Client: How can a nanobody cover exposed hydrophobic side chains without stranding the charged groups among them? That is the problem at this site on the abasic site processing protein.

Target sequence: MCASYGLDPRFTDAELLAAADDAVLEGLRVWAEENAGETVRPTGKNLRNLNPIVVQPETAPTLEPAWWGFLVNGEPAKFPSINTRSERLQDRPGGAKTRAIVPATSWYEMQKPSRQWNEFIVDDGALFGMAAVTQRGRTTDGAWFTCYSIVMRPAPAHLVELHDRMPLLIPPSLSRDWLTAPATREIIDEAVIASDEMAARVQARPRP

Starting nanobody: EVQLVESGGGLVQAGGSLRLSCVASGIIPDNALLAWYRQPPGNERDWVATIKGSFKLYADSVKGRFTVSRDNAKNTLYLQMNSLEPEDTATYYCWDVNDDIWGQGTLVTVSS

The predicted pose of the binder on its target:
């Protein structure tokens, strides 16, 4: 289960996030600087964050503030809703009716049984996109949020000893379709296949 | 106990401008996550703008017309609203997202 990721404001390579124009990239860098390089964690009762995600409601991608994890009756779900399995979306594509790309420079997973935390990066720390599904949530006070859940896929052979799941990484070539195409089995299958190219470029290292 | 108080609402003709203020009764961190929301009559409360230090985001419906800003020395959050349209008629609320504190709201009415 991915329960934390990083957005380092010093990223220099943003080619892997093709959906992001200069305004989106500048917004991400400013947000990451204001976040002081802190690890992004799920939103909850004790950590009230809205994180930037990339969406495309009209003709151009834009940033939206979003809650990591789904709400049930105005409260965080009892079960973890911060991740969604790609296999579930393949079986029921309606779960991906609305989608986003979560920008990151790293994610973190704990290896079992050692309990060693590892940092995962792409191309020596490039900015990349993780697939997400979204839904609308509302607090009991009536504020509307976009909520997101990171799509997870089976890890490839070179990563599976560290953790058996990884974020579904959206390559530049699929970014527009991931954000805008109708929710079908085909778009999910294409995303899983396309993510293999990205997964092959993932590096892991012990987290300090 | 921090309280947020909005002010600056009122009646304005379309094309006009208003500046809303949200004053905090206590210390709010300089990098706190703050937002403006609005509730049109008979409708739900919708997001308008978010600010965290120098990071600012706007809803598509207000982009280019509204500007969020903050004066940390005065513990005050601002919303400058230009080129107002009748569709901007709403009660406007400020929100400290991190501490989950809302103001009472200030009514803006834009007449045609």
């Amino acid at each position: 289960m991915c329960a934390s990721y990083g957005l380092d404001p010093r990223f220099t390579d943003a080619e892997l996030l093709a959906a992001a124009d200069d305004a989106v990239l500048e917004g991400l860098r400013v947000w990451a600087e204001e976040n002081a390089g802190e690890t992004v964690r799920p939103t909850g009762k004790n950590l009230r964050n809205l994180n930037p995600i990339v969406v495309q409601p009209e003709t151009a991608p834009t940033l939206e503030p979003a809650w990591w994890g789904f709400l049930v009756n105005g409260e965080p779900a009892k079960f973890p809703s911060i991740n969604t399995r790609s296999e579930r979306l393949q079986d029921r594509p309606g779960g991906a009716k609305t989608r986003a790309i979560v920008p990151a420079t790293s994610w973190y997973e704990m290896q079992k049984p050692s309990r060693q935390w590892n940092e995962f990066i792409v191309d020596d720390g490039a900015l990349f996109g993780m697939a997400a599904v979204t839904q609308r949530g509302r607090t009991t006070d009536g504020a509307w949020f976009t909520c997101y859940s990171i799509v997870m896929r089976p890890a490839p052979a070179h990563l599976v000893e560290l953790h058996d799941r990884m974020p579904l990484l959206i390559p530049p070539s699929l970014s527009r379709d991931w954000l805008t195409a109708p929710a079908t089995r085909e778009i999910i299958d294409e995303a899983v296949i396309a993510s293999d190219e990205m997964a092959a470029r993932v590096q892991a290292r012990p987290r300090p | 106990e921090v309280q947020l108080v909005e002010s600056g609402g009122g009646l304005v003709q379309a094309g006009g401008s208003l500046r809303l203020s949200c004053v905090a009764s206590g210390i709010i961190p300089d990098n706190a996550l703050l937002a403006w929301y609005r509730q049109p009559p008979g409708n739900e409360r919708d997001w308008v703008a978010t600010i965290k230090g120098s990071f600012k985001l706007y809803a598509d419906s207000v982009k280019g017309r509204f500007t969020v800003s903050r004066d940390n020395a005065k513990n005050t959050l601002y919303l400058q609203m230009n080129s107002l349209e009748p569709e901007d008629t709403a009660t406007y609320y400020c929100w400290d997202v991190n501490d989950d504190i809302w103001g009472q709201g200030t009514l803006v009415t834009v007449s045609s």

Consultant: The target presents a helix bearing Trp31 and Glu34, a loop with Arg48 and Leu50, and strands carrying Pro65 and Phe145. Numbering runs sequentially along each chain, not by an antibody scheme. All structures and binding outcomes here are computed, not measured.

Client: Does the D99N mutant lose or gain affinity relative to the starting design?

Consultant: It gains predicted affinity and becomes the running best. In the binder's CDR3, Asp99 has no stable contact, and Asn99 only grazes the target's Arg48. Shedding a negative charge may help, but the contacts explain little.

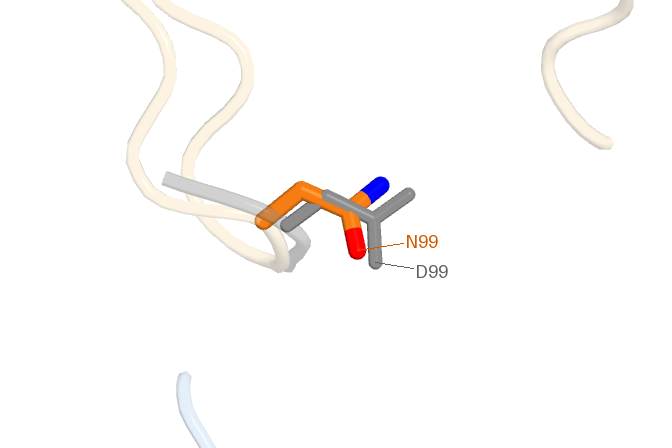
D99N, with no target residue near enough to draw; close-ups show old side chains in gray, new ones in orange and target residues in blue. The close-ups each come from a single predicted structure, whose polar contacts are dashed; only those that persist from model to model count as bonds in the text.

Client: Evaluate the effect of G53T on affinity.

Consultant: Predicted affinity falls sharply. Gly53 in CDR2 just brushes the target's Glu34, whereas threonine rests against it and hydrogen-bonds to it through the backbone. Added contact does not explain a loss; perhaps the loop needs glycine's conformational freedom.

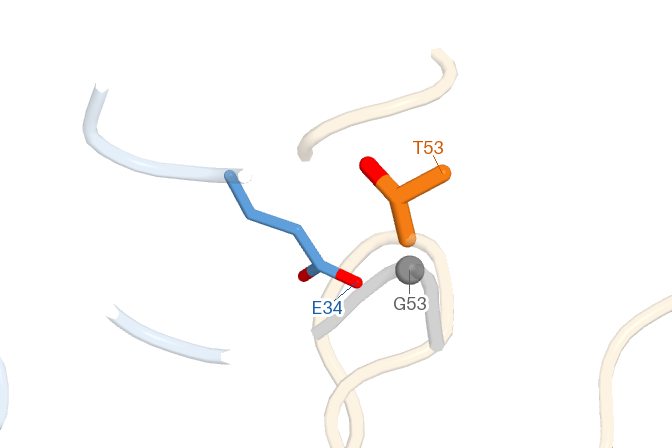
G53T beside the target's Glu34.

Client: Does the G53V mutant hold onto the target as well as the running best?

Consultant: No, it is predicted to hold far less well. Glycine's light touch on Glu34 gives way to a complex that cannot be modelled reliably. Valine and threonine both branch next to the backbone, which suggests that shape matters here more than polarity.

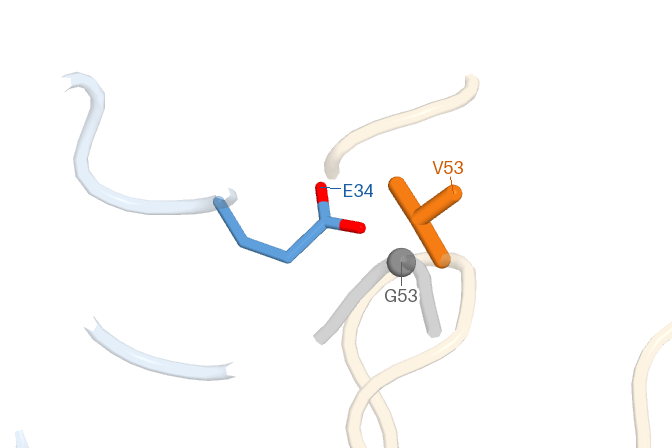
G53V beside the target's Glu34.

Client: What's the likely effect of T50I?

Consultant: Likely a large gain in binding, making this the running best. Thr50 in CDR2 hardly reaches the target's Pro65, while isoleucine sits against it. A larger, nonpolar side chain plausibly suits the proline ring. The binder's framework also adjusts: Tyr37 shifts from the target's Ala143 to Phe145, and Arg45 forms a backbone hydrogen bond with the target's Gly142.

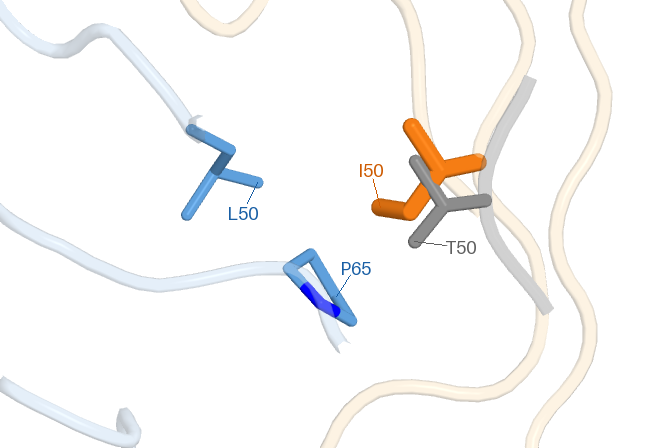
T50I with the target's Leu50 and Pro65.

Client: Do K52Y, F55Q and V97M together lose or gain affinity?

Consultant: They lose a great deal of predicted affinity. In the running best, Lys52 lies against the target's Glu34 and Asn35, Phe55 covers Gly27, Val30 and Trp31, and Val97 meets Arg48 and Leu50. The mutant has no dependable binding pose, and no single replacement can be blamed.

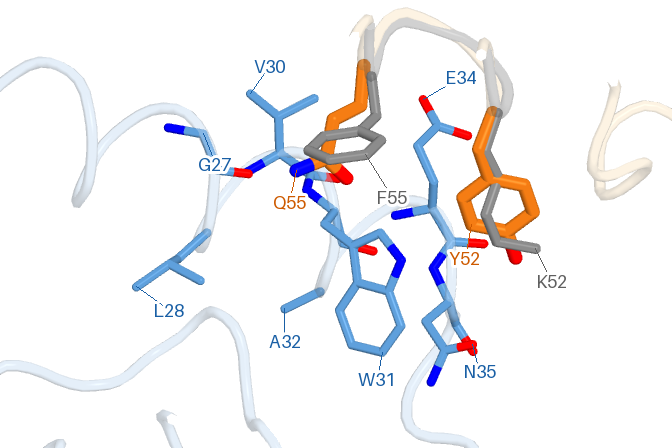
F55Q and K52Y laid onto the earlier design's pose, near target residues including Val30, Trp31, Glu34 and Asn35.

Client: Evaluate S54K.

Consultant: There is no discernible effect on predicted affinity, so serine stays. Ser54 in CDR2 hydrogen-bonds to the target's Glu34 through both backbone and side chain. Lysine keeps only the backbone bond and makes no salt bridge, so the hydroxyl appears dispensable.

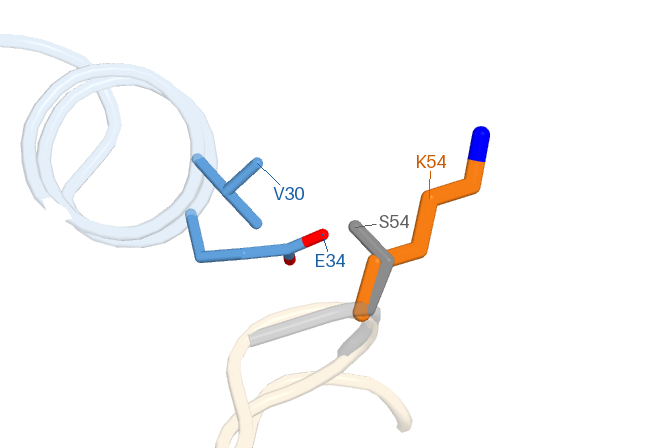
S54K with the target's Val30 and Glu34.

Client: Does the F55A mutant hold on as well?

Consultant: No, it is expected to hold less well. Alanine at this CDR2 position still touches the target's Val30 and Trp31 but no longer reaches Gly27. The binder's Leu33, Ile50 and Leu57 close in on Trp31, apparently without making up for the missing ring.

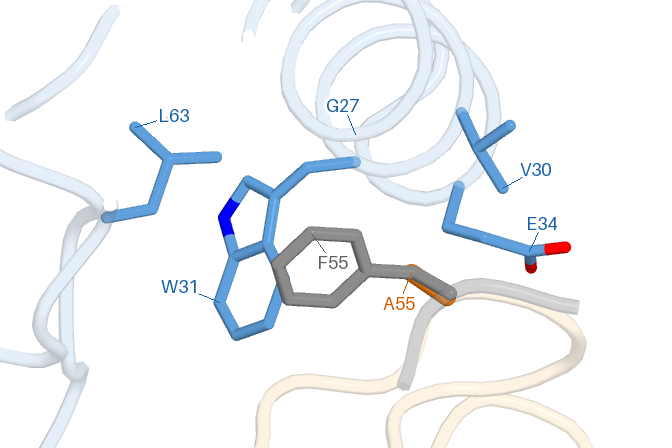
F55A with the target's Gly27, Val30, Trp31, Glu34 and Leu63.

Client: What's the likely effect of I50F, K52N and V97Y together?

Consultant: Likely a large loss in binding. These replace the binder side chains lying against the target's Pro65, its Glu34 and Asn35, and its Arg48 and Leu50, and no reliable pose emerges. The new rings may crowd the interface, but their effects cannot be separated from that of K52N.

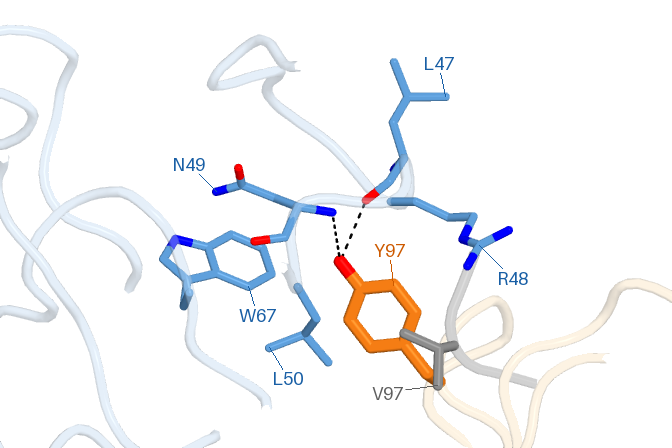
V97Y with the target's Leu47, Arg48, Asn49, Leu50 and Trp67.

Client: Does a mutant with I50T, S54K and N99G lose or gain affinity?

Consultant: It loses predicted affinity. Thr50 again only skims the target's Pro65, Lys54 keeps just the backbone bond to Glu34, and position 99 has no lasting contact before or after. Since S54K alone changes little, undoing the isoleucine is a reasonable suspect, though N99G may contribute.

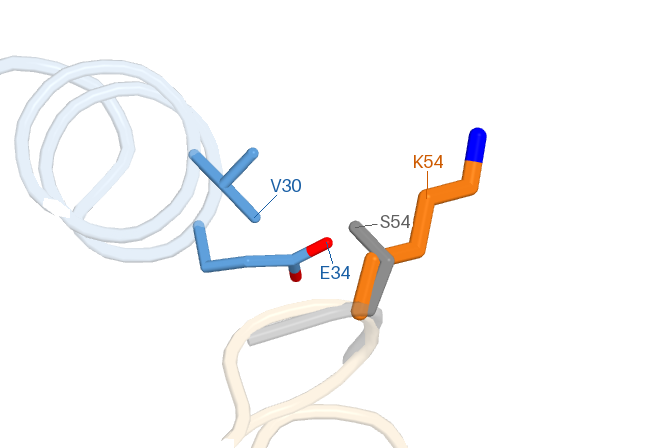
S54K, as part of this combination, with the target's Val30 and Glu34.

Client: Evaluate I28L, L33Q and W95S together.

Consultant: Predicted affinity increases, and all three pass into the running best. In CDR1, position 28 stays clear of the target. Leu33 lies against the target's Asn49 and Leu50, whereas Gln33 hydrogen-bonds to Trp31 and the Leu50 backbone, so an amide can satisfy polar groups on otherwise hydrophobic residues.

In CDR3, Ser95 gives up tryptophan's contact with the target's Phe145, but Val97 now reaches that ring, and Asn98 pairs its backbone with that of the target's Arg48. The credit belongs to the combination.

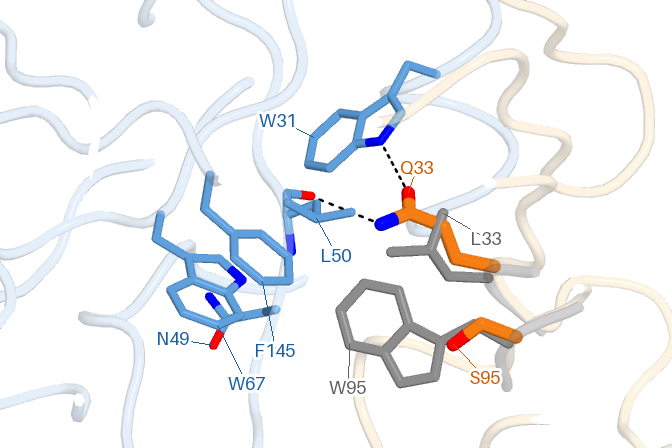
L33Q and W95S with the target's Trp31, Asn49, Leu50, Trp67 and Phe145.

Client: Does the F55L mutant hold on as well?

Consultant: No, its predicted hold is weaker. Like phenylalanine, leucine touches the target's Gly27, Val30 and Trp31. However, the binder's Ser54 loses its side-chain bond to Glu34, and Leu57 leaves the target's Glu64. A flat ring may seat CDR2 better than a branched chain.

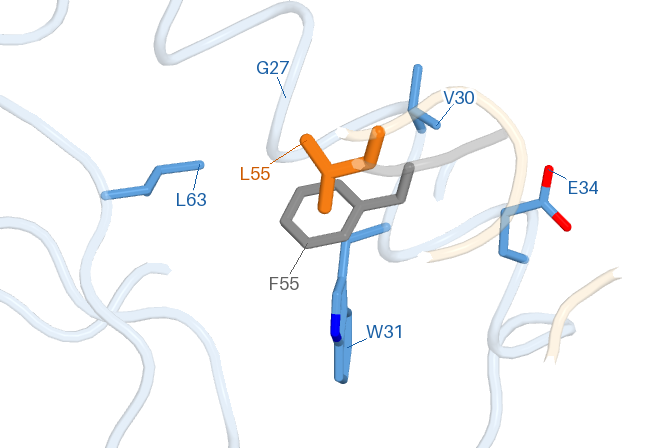
F55L with the target's Gly27, Val30, Trp31, Glu34 and Leu63.

Client: What's the likely effect of F55M?

Consultant: Likely a large loss in binding. Methionine keeps the target's Val30 and Trp31 but misses Gly27, and the binder's Leu57 again leaves Glu64. Hydrophobicity alone seems insufficient, although the contacts do not show why methionine costs so much.

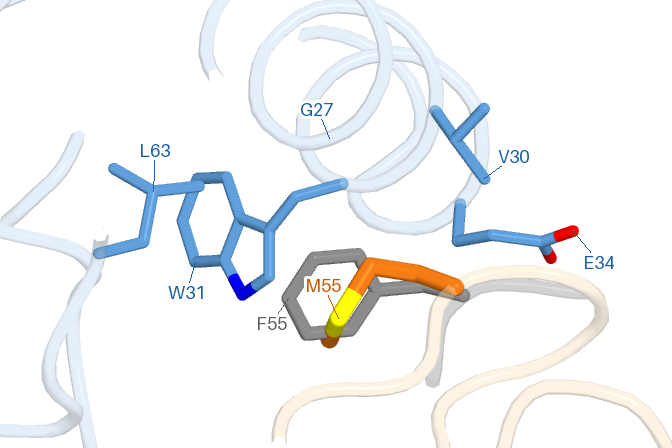
F55M with the target's Gly27, Val30, Trp31, Glu34 and Leu63.

Client: Does L57A lose or gain affinity?

Consultant: It loses heavily in predicted affinity. Leu57 in CDR2 lies along the target's Leu63 and Glu64, while alanine touches Pro65 instead. The binder's Phe55 also slips off Val30, so leucine's length may both cover the strand and brace its neighbour.

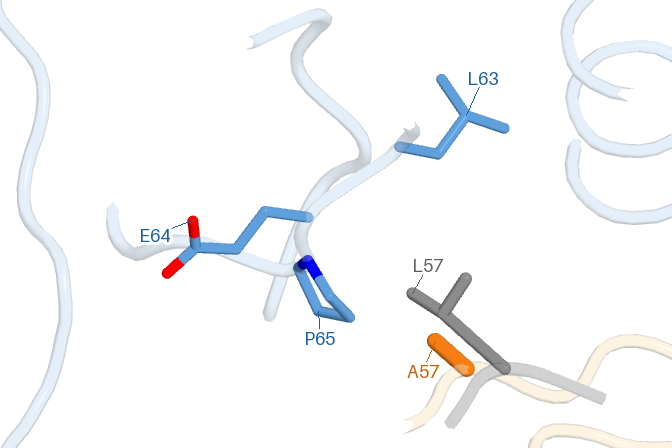
L57A with the target's Leu63, Glu64 and Pro65.

Client: Evaluate G53I, S54H and V97Y together.

Consultant: Predicted affinity drops steeply. Gly53 and Ser54 border the target's Glu34, and Val97 lies against Leu50 and Phe145; with all three enlarged, the pose is uncertain. Another branched residue at 53 fits the earlier losses there, but the cause is not isolated.

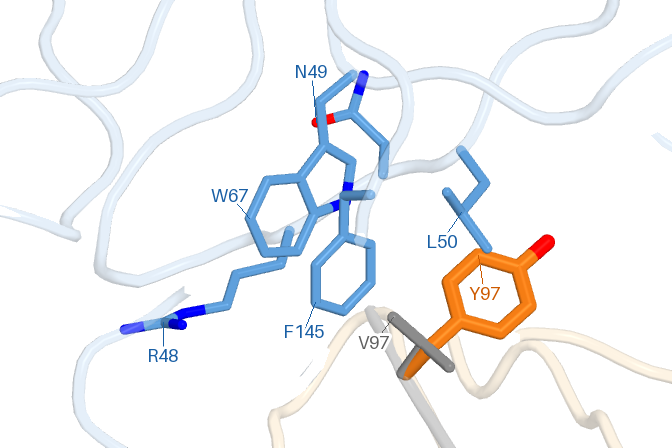
V97Y laid onto the earlier design's pose, with the target's Arg48, Asn49, Leu50, Trp67 and Phe145.

Client: Does a mutant with L57V, V97M and N98Y hold on as well?

Consultant: No, it is modelled as holding far less well. Val57, like alanine, trades the target's Leu63 and Glu64 for Pro65. Met97 keeps Leu50 and Phe145. Tyr98 lies over Leu47, Arg48 and Asn49 but lacks asparagine's hydrogen bonds to the backbone of Arg48 and Leu50. The binder's Gln33 also loses its bond to Trp31. Any of these changes could contribute.

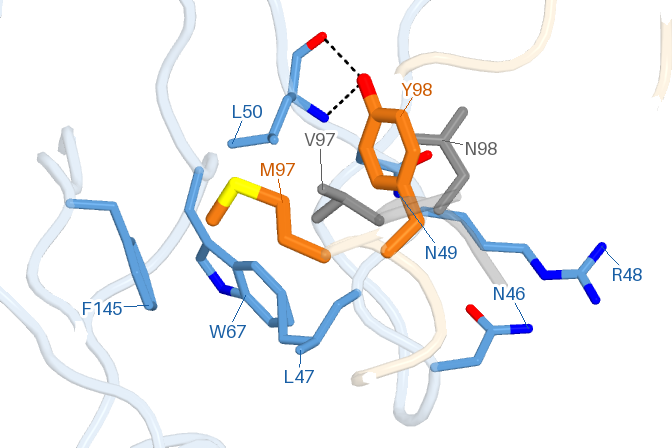
N98Y and V97M with target residues including Leu47, Arg48, Asn49, Leu50 and Phe145.

Client: What's the likely effect of V97T?

Consultant: Likely a loss in binding. Threonine keeps valine's contact with the target's Leu50 but loses Phe145. The side chains are similar in shape, so swapping a methyl for a hydroxyl probably suits this nonpolar patch poorly.

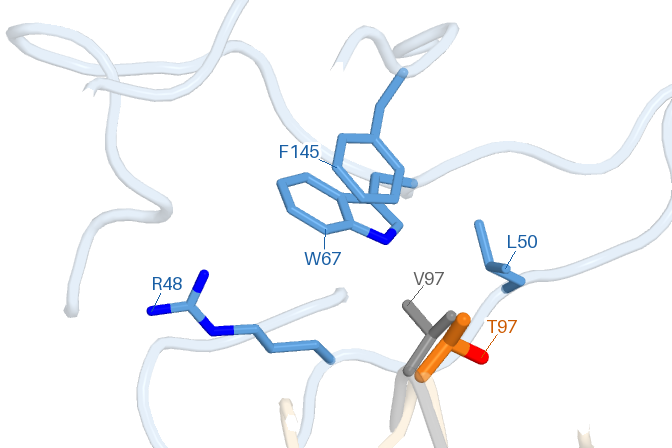
V97T with the target's Arg48, Leu50, Trp67 and Phe145.

Client: Does D100W lose or gain affinity?

Consultant: Neither, in the prediction, so aspartate stays. Asp100 in CDR3 rests on the target's Arg48, close to the like charge of Asp141. Tryptophan removes that repulsion and touches Arg48, Trp67, Asp141 and Phe145. The contacts leave it unclear why this brings no benefit.

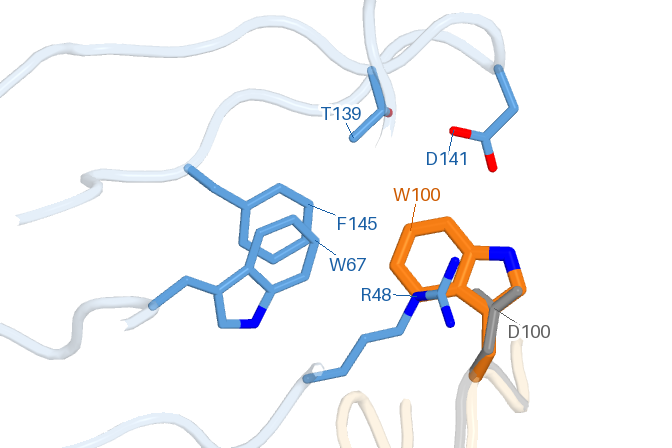
D100W with the target's Arg48, Trp67, Thr139, Asp141 and Phe145.

Client: Which design is best overall?

Consultant: The one carrying I28L, L33Q, T50I, W95S and D99N. It has a confidently modelled interface and is predicted to bind far better than the start.

Final sequence: EVQLVESGGGLVQAGGSLRLSCVASGILPDNAQLAWYRQPPGNERDWVAIIKGSFKLYADSVKGRFTVSRDNAKNTLYLQMNSLEPEDTATYYCSDVNNDIWGQGTLVTVSS

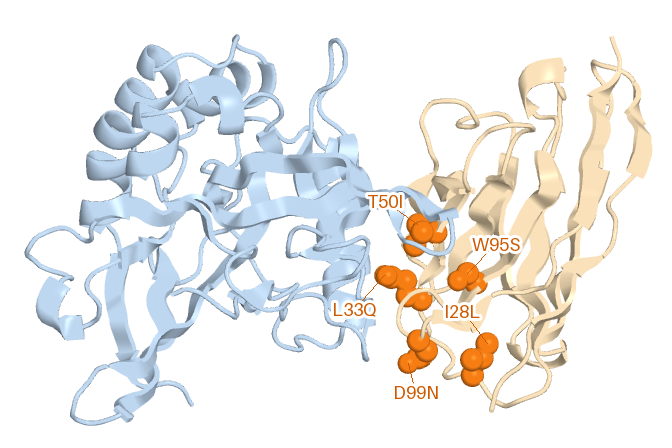
The whole final complex, with the target in pale blue, the binder in pale orange and side chains that differ from the start as orange spheres.

Client: What does this target want from a binder?

Consultant: The predictions favor well-fitted nonpolar side chains: Ile50 on the target's Pro65, Phe55 on the helix at Gly27, Val30 and Trp31, Leu57 along Leu63 and Glu64, and Val97 against Leu50 and Phe145.

Around these, the binder's Gln33 and Asn98 hydrogen-bond to the target's Trp31 and its loop backbone, though neither is assessed alone. The framework's Glu44, Arg45 and Asp46 form salt bridges with the target's Arg138, Asp141 and Arg136, respectively. Asparagine is preferred to aspartate at binder position 99, while 54 tolerates lysine and 100 tolerates tryptophan.

The predictions argue against branched residues in place of Gly53, losing the ring at 55, shortening Leu57, and putting threonine at 50 or 97. They also give no reason to add bulk merely to touch more of the target.